User: The target is the spindle assembly checkpoint component MAD1 from Nematocida: MDRREIDELNKKMSSTIDLVGNIFGYEVKLIGNNRLAIRSLYAFDEDDVFIITVTKNGMQLDMNDYLKKFEKERKLYLDGAKSLGAFLSAVTLSLFEKNTFQ

The starting nanobody, numbered sequentially like the target, is: QVQLQESGGGLVQAGGSLRLSCAASGTNFSRRPFGWYRQAPGKERELVASINGRGRTNYADSVKGRFTISRDNAKNTVYLQMNSLKPEDTAVYYCAVKVPSPSRSDEVDIYWGQGTQVTVSS

All structures and outcomes here are computed predictions, and none is confirmed by experiment.

What do Asn28Tyr, Gly53Trp and Lys98Leu do to the nanobody?

Reply: Binder Lys98 hydrogen-bonds to the target's Thr100 backbone and lies against Phe101, while Asn28 and Gly53 only graze target Asp45 and Asn99. Predicted binding is reduced, so the starting design remains the running best. No reliable pose emerges to show which substitution is responsible.

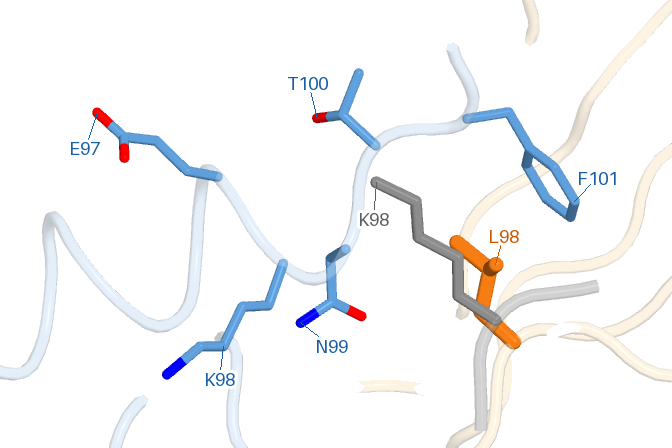
Lys98Leu beside target Thr100 and Phe101, with the old side chain gray, the new one orange and target residues blue. Dashes in these pictures mark polar contacts in a single prediction; only those that persist from model to model count as bonds in the text.

User: What about Arg56Ser?

Reply: Arg56, in CDR2, has no lasting target contact. The substitution is predicted to strengthen binding, and this mutant becomes the running best. Ser56 makes no stable contact either, so the effect may be indirect. Binder Arg31 gains a salt bridge to target Glu27 and binder Tyr37 a hydrogen bond to the target's Gln102 backbone, while binder Ala96 leaves target Phe101.

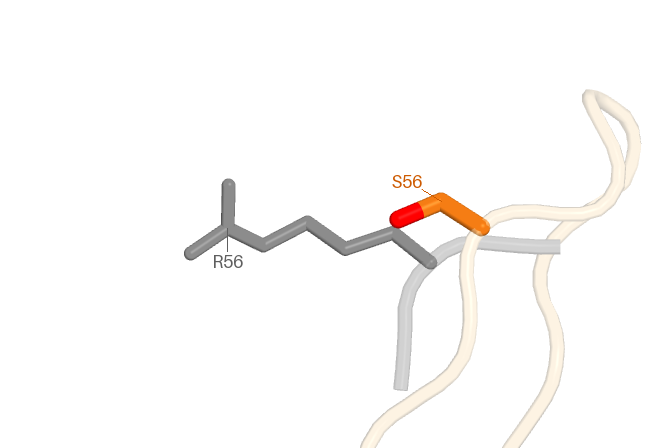
Arg56Ser, with no target residue close enough to draw.

User: And Phe34Met, Gly35Phe and Pro100Val?

Reply: Phe34 and Gly35 in CDR1 brush target Phe101, and Pro100 in CDR3 rests on target Phe44. Predicted binding is greatly reduced. Without a dependable pose, crowding at position 35 is only a guess.

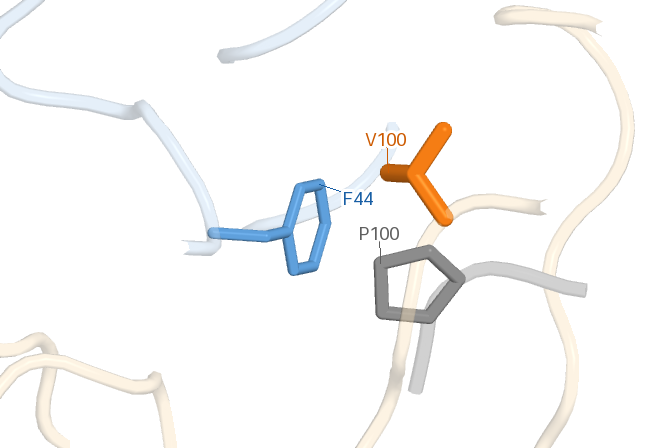
Pro100Val beside target Phe44.

User: How does Arg31His with Gly35Leu fare?

Reply: Arg31, in CDR1, forms salt bridges with target Glu27 and Glu46 and lies along Arg39, Phe44 and Asp45; Gly35 skims target Phe101. The pair is predicted to impair binding severely. No convincing pose results, though lost charge pairing or added bulk could contribute.

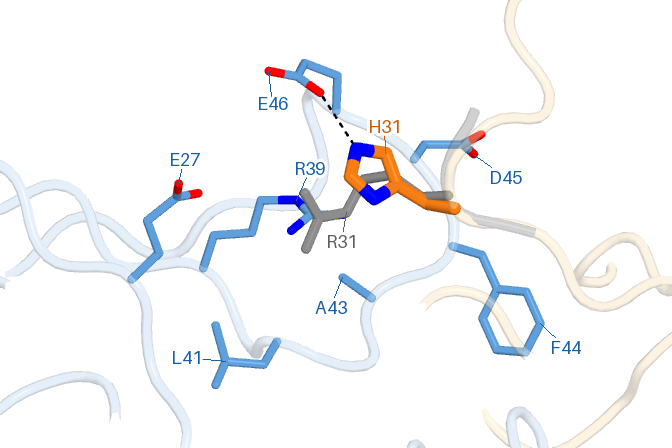
Arg31His among target Glu27, Arg39, Phe44 and Glu46.

User: What does Gly53Ser do?

Reply: Gly53, in CDR2, has no persistent contact in the running best. Predicted binding is essentially unchanged, and the mutant is set aside. Ser53 makes backbone and side-chain hydrogen bonds with target Asn99, but losses elsewhere, including binder Arg31's bridge to target Glu27, may offset them.

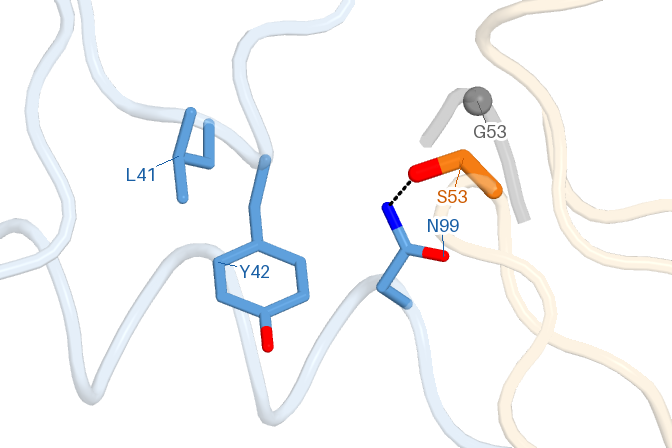
Gly53Ser near target Leu41, Tyr42 and Asn99.

User: And Gly53Ser together with Arg54Ile?

Reply: Gly53 holds no stable contact, while Arg54 leans on target Leu41. Predicted binding is improved, making this the running best. Ser53 again bonds to target Asn99, and Ile54 reaches both Leu41 and Tyr42. Since the serine alone is neutral, isoleucine probably makes the difference, perhaps with the serine's help, by giving those residues a nonpolar partner.

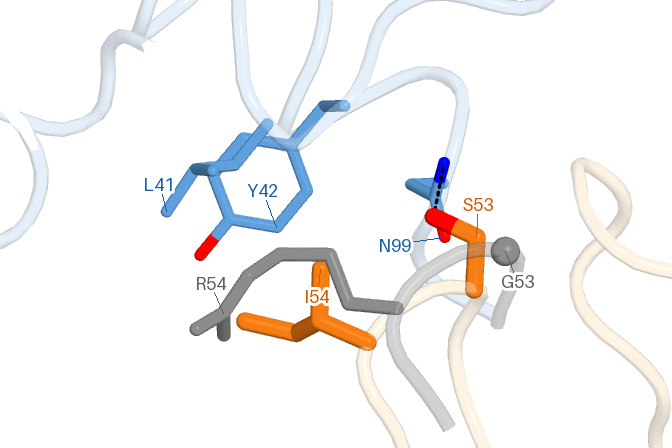
Arg54Ile and Gly53Ser with target Leu41, Tyr42 and Asn99.

User: What about Arg31Lys, Lys98Asn and Pro100Phe?

Reply: Arg31 pairs with target Glu46 and bonds to the Ala43 backbone. Binder Lys98 engages target Thr100 and Phe101, and Pro100 meets target Phe44. This mutant is predicted to weaken binding sharply. It cannot be placed reliably, so the cause stays unresolved.

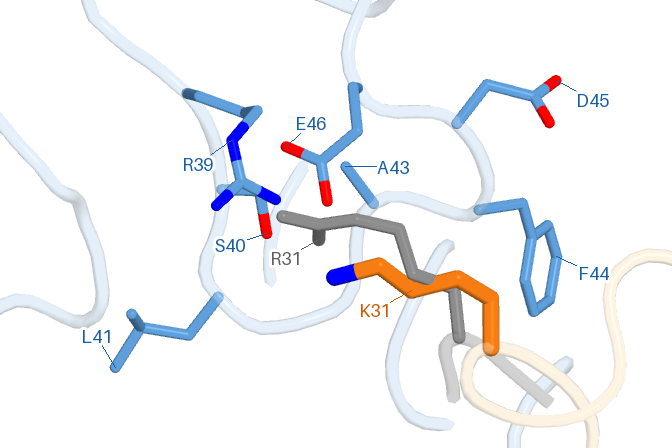
Arg31Lys near target Ala43, Phe44, Asp45 and Glu46.

User: What happens with Ser103Glu and Asp106Gly?

Reply: Both sit in CDR3, where Ser103 has no regular partner and Asp106 makes a backbone hydrogen bond to target Lys98. Predicted binding stays about level, so the running best stands. Gly106 keeps that bond, suggesting the aspartate side chain is dispensable.

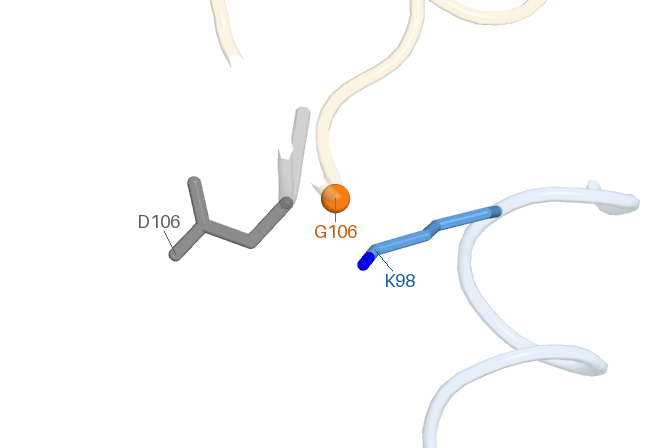
Asp106Gly beside target Lys98.

User: And Lys98Arg, Pro100Leu and Val108Arg?

Reply: Binder Lys98 contacts target Thr100 and Phe101. Pro100 and Val108 share target Phe44, and Val108 also touches target Lys98. Predicted binding is much reduced. Arg98 and Leu100 add contacts, but Arg108 holds none, and the binder's framework loses contacts with target Gln102. Replacing nonpolar valine with a positive charge near a target lysine may be costly, though it is not tested alone.

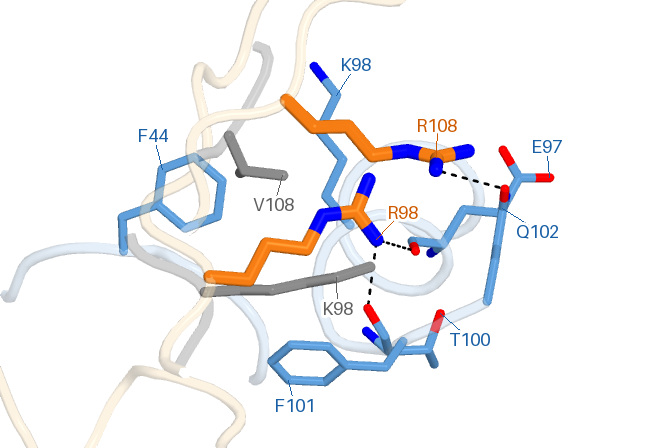
Lys98Arg and Val108Arg with target Phe44, Glu97, Lys98 and Phe101.

User: What does Ser103Glu do by itself?

Reply: Ser103 does not consistently touch the target. Predicted binding is effectively unchanged, and the mutant is not kept. Glutamate finds no partner either, which probably explains the tolerance.

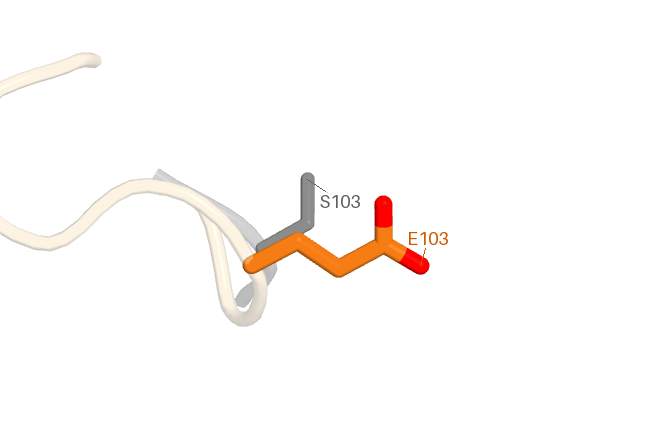
Ser103Glu, with no target residue within drawing distance.

User: How about Ser50Gln and Asp106Lys?

Reply: Ser50, in CDR2, sits against target Phe101, and Asp106's backbone bonds to target Lys98. There is no appreciable change in predicted binding, and neither is carried forward. Gln50 adds a hydrogen bond to the target's Phe101 backbone and Lys106 a salt bridge to target Glu73. Such polar contacts may only repay the cost of shedding water.

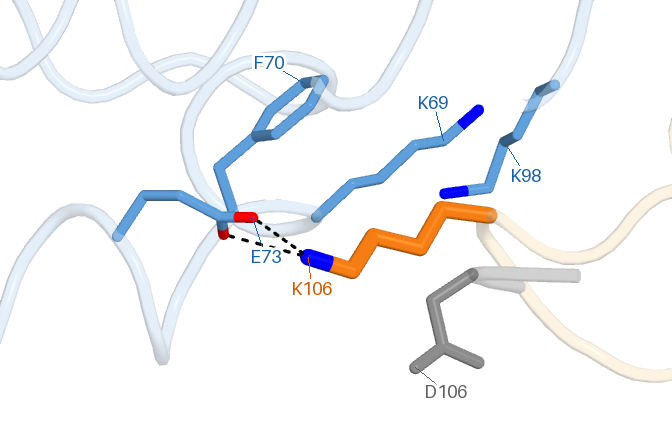
Asp106Lys near target Lys69, Phe70, Glu73 and Lys98.

User: And Arg32Ser, Ser103Glu and Asp106Gly?

Reply: Arg32, in CDR1, lies on target Phe44, bonds to its backbone and forms a salt bridge with Asp45. Ser103 is unengaged, and Asp106 bonds to target Lys98. The combination is predicted to improve binding and becomes the running best.

Ser32 and Glu103 have no lasting contacts, and Gly106 keeps the backbone bond. Binder Arg31, however, regains target Glu27 and settles against Ala43, and binder Pro33 returns to target Phe44. Because the other two substitutions are neutral together, Arg32Ser appears decisive in this background, possibly by letting its neighbours fit better.

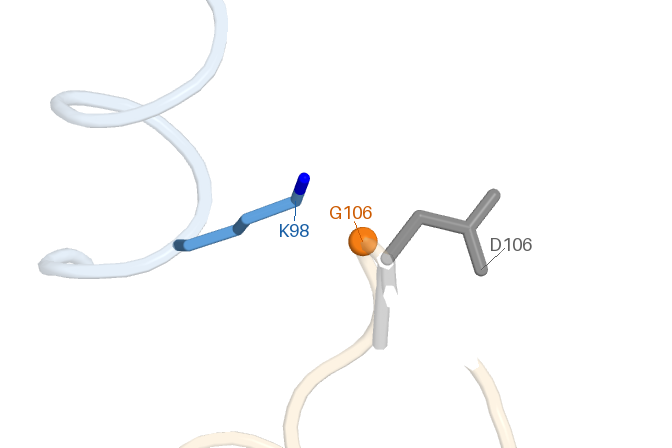
Asp106Gly next to target Lys98.

User: What about Pro33Ile, Gly35His and Pro100Leu?

Reply: Pro33 nestles among target Phe44, Asn99 and Phe101; Gly35 grazes that same Phe101, and Pro100 touches target Phe44. Predicted binding is drastically reduced, with no trustworthy pose. Larger side chains may not fit around the two aromatic rings, or the loops may need proline's rigidity.

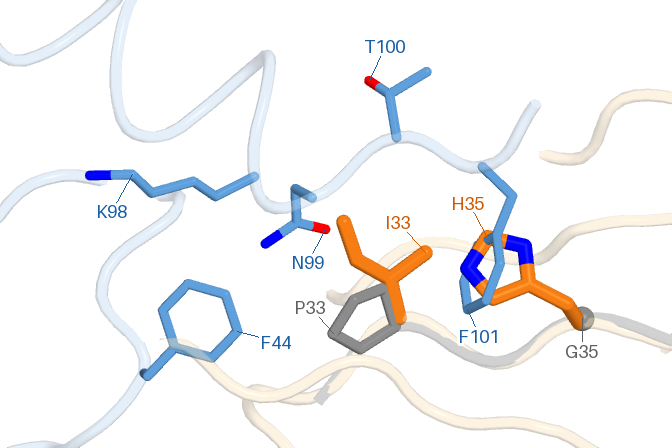
Pro33Ile and Gly35His laid onto the earlier design's pose, near target Phe44, Asn99 and Phe101.

User: What do Asn28Phe and Gly35Val do?

Reply: Asn28, in CDR1, now hydrogen-bonds to target Glu46 and the Phe44 backbone, while Gly35 just reaches target Phe101. The pair is predicted to weaken binding greatly. Phe28 finds no stable contact, Val35 presses on target Phe101, and the pose shifts, with binder Tyr37 losing that ring. Both lost hydrogen bonds and crowding are plausible causes.

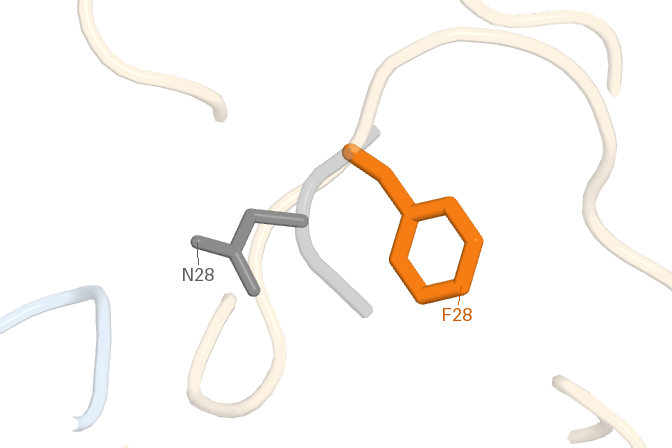
Asn28Phe, with the old binder laid onto the new pose and no target residue near enough to draw.

User: And Asn28Asp, Phe34Tyr and Ile110Lys?

Reply: Asn28 bonds to target Phe44 and Glu46. Phe34 brushes target Phe101, and Ile110 in CDR3 rests against it. Predicted binding is reduced. Tyr34 and Lys110 keep similar contacts, but Asp28 loses both bonds. Aspartate lacks asparagine's hydrogen-bond donor and may be repelled by this acidic loop, although the other substitutions could contribute.

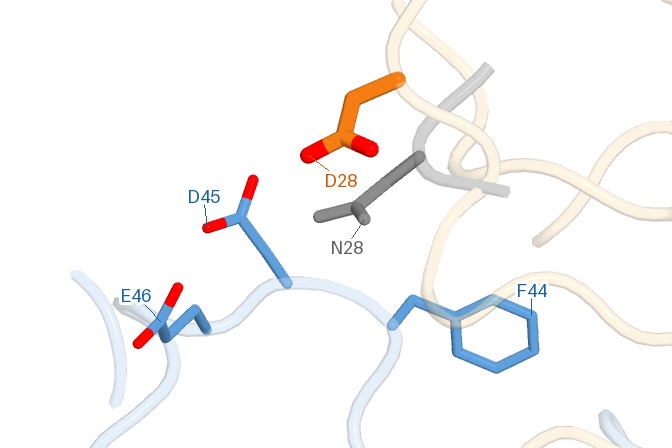
Asn28Asp near target Phe44, Asp45 and Glu46.

User: How does Arg31Leu with Ile54Leu fare?

Reply: Arg31 bridges to target Glu27, bonds to the Ala43 backbone and lies along the adjoining loop; Ile54 covers target Leu41 and Tyr42. This mutant is predicted to impair binding. Leu54 keeps both partners, whereas Leu31 still touches target Phe44, Asp45 and Glu46 but lacks the polar bonds, making it the likelier cause.

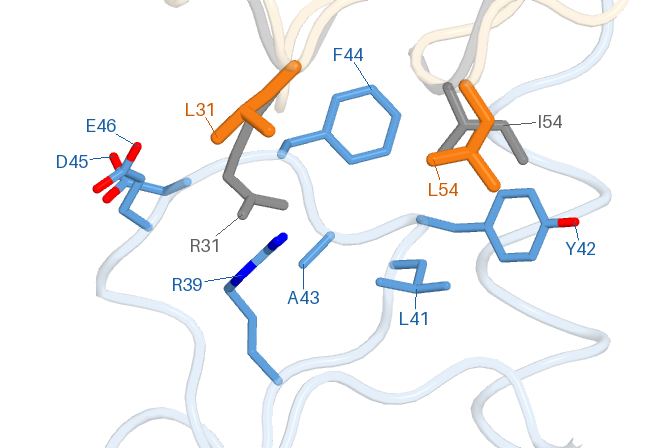
Arg31Leu and Ile54Leu with target Leu41, Tyr42, Phe44 and Glu46.

User: What about Ser53Tyr, Gly106Asn and Ile110Glu?

Reply: Ser53 bonds to target Asn99 and Gly106 to target Lys98, while Ile110 contacts target Phe101. Predicted binding is heavily reduced. Tyr53 trades target Asn99 for Glu27 and Leu41, and binder Arg31 loses its bridge to that glutamate. Asn106 keeps the backbone bond and adds target Phe70, while Glu110 puts a charge against target Phe101. The rearranged bonds or that charge could be responsible.

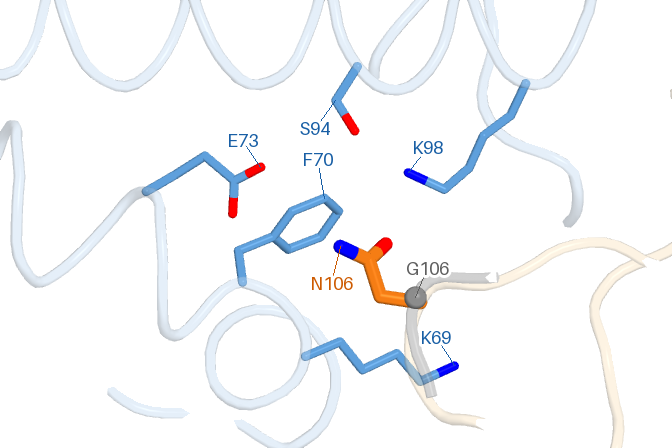
Gly106Asn near target Phe70, Glu73 and Lys98.

User: Which design comes out best, and what does this target want from a binder?

Reply: The best carries Arg32Ser, Gly53Ser, Arg54Ile, Arg56Ser, Ser103Glu and Asp106Gly. Its predicted binding is greatly improved over the start, with moderate confidence in the modelled interface. Its sequence is: QVQLQESGGGLVQAGGSLRLSCAASGTNFSRSPFGWYRQAPGKERELVASINSIGSTNYADSVKGRFTISRDNAKNTVYLQMNSLKPEDTAVYYCAVKVPSPERSGEVDIYWGQGTQVTVSS

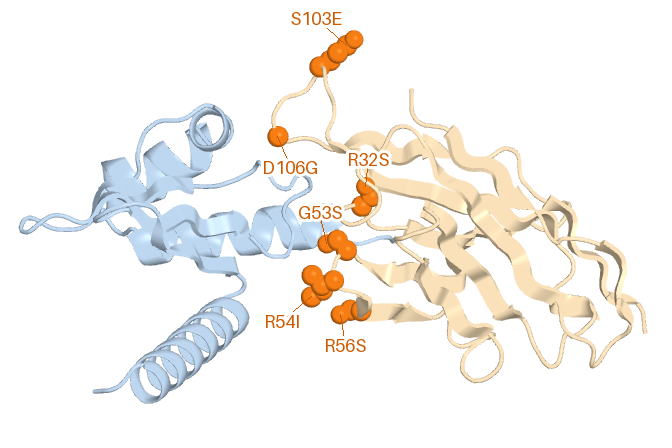
The whole final complex, with the target pale blue, the binder pale orange and side chains that differ from the start as orange spheres.

The predictions favor a close, largely nonpolar fit around target Phe44 and Phe101, supplied by binder Pro33, Tyr37, Leu47, Ser50, Pro100, Val108 and Ile110, with binder Lys98 bonding to the target's Thr100 backbone. Near the target's acidic residues, they favor hydrogen-bond donors, Asn28 and the positively charged Arg31, with a small serine at binder position 32. In CDR2, they favor hydrophobic Ile54 against target Leu41 and Tyr42, Ser53 beside target Asn99, and serine over arginine at 56. Binder positions 103 and 106 appear tolerant, and extra polar contacts do not by themselves improve predicted binding.

The predictions disfavor enlarging binder Gly35, replacing its Asn28, Arg31, Lys98 or Pro100, and placing charges at 108 or 110, although each of these cautions comes from mutants with several substitutions.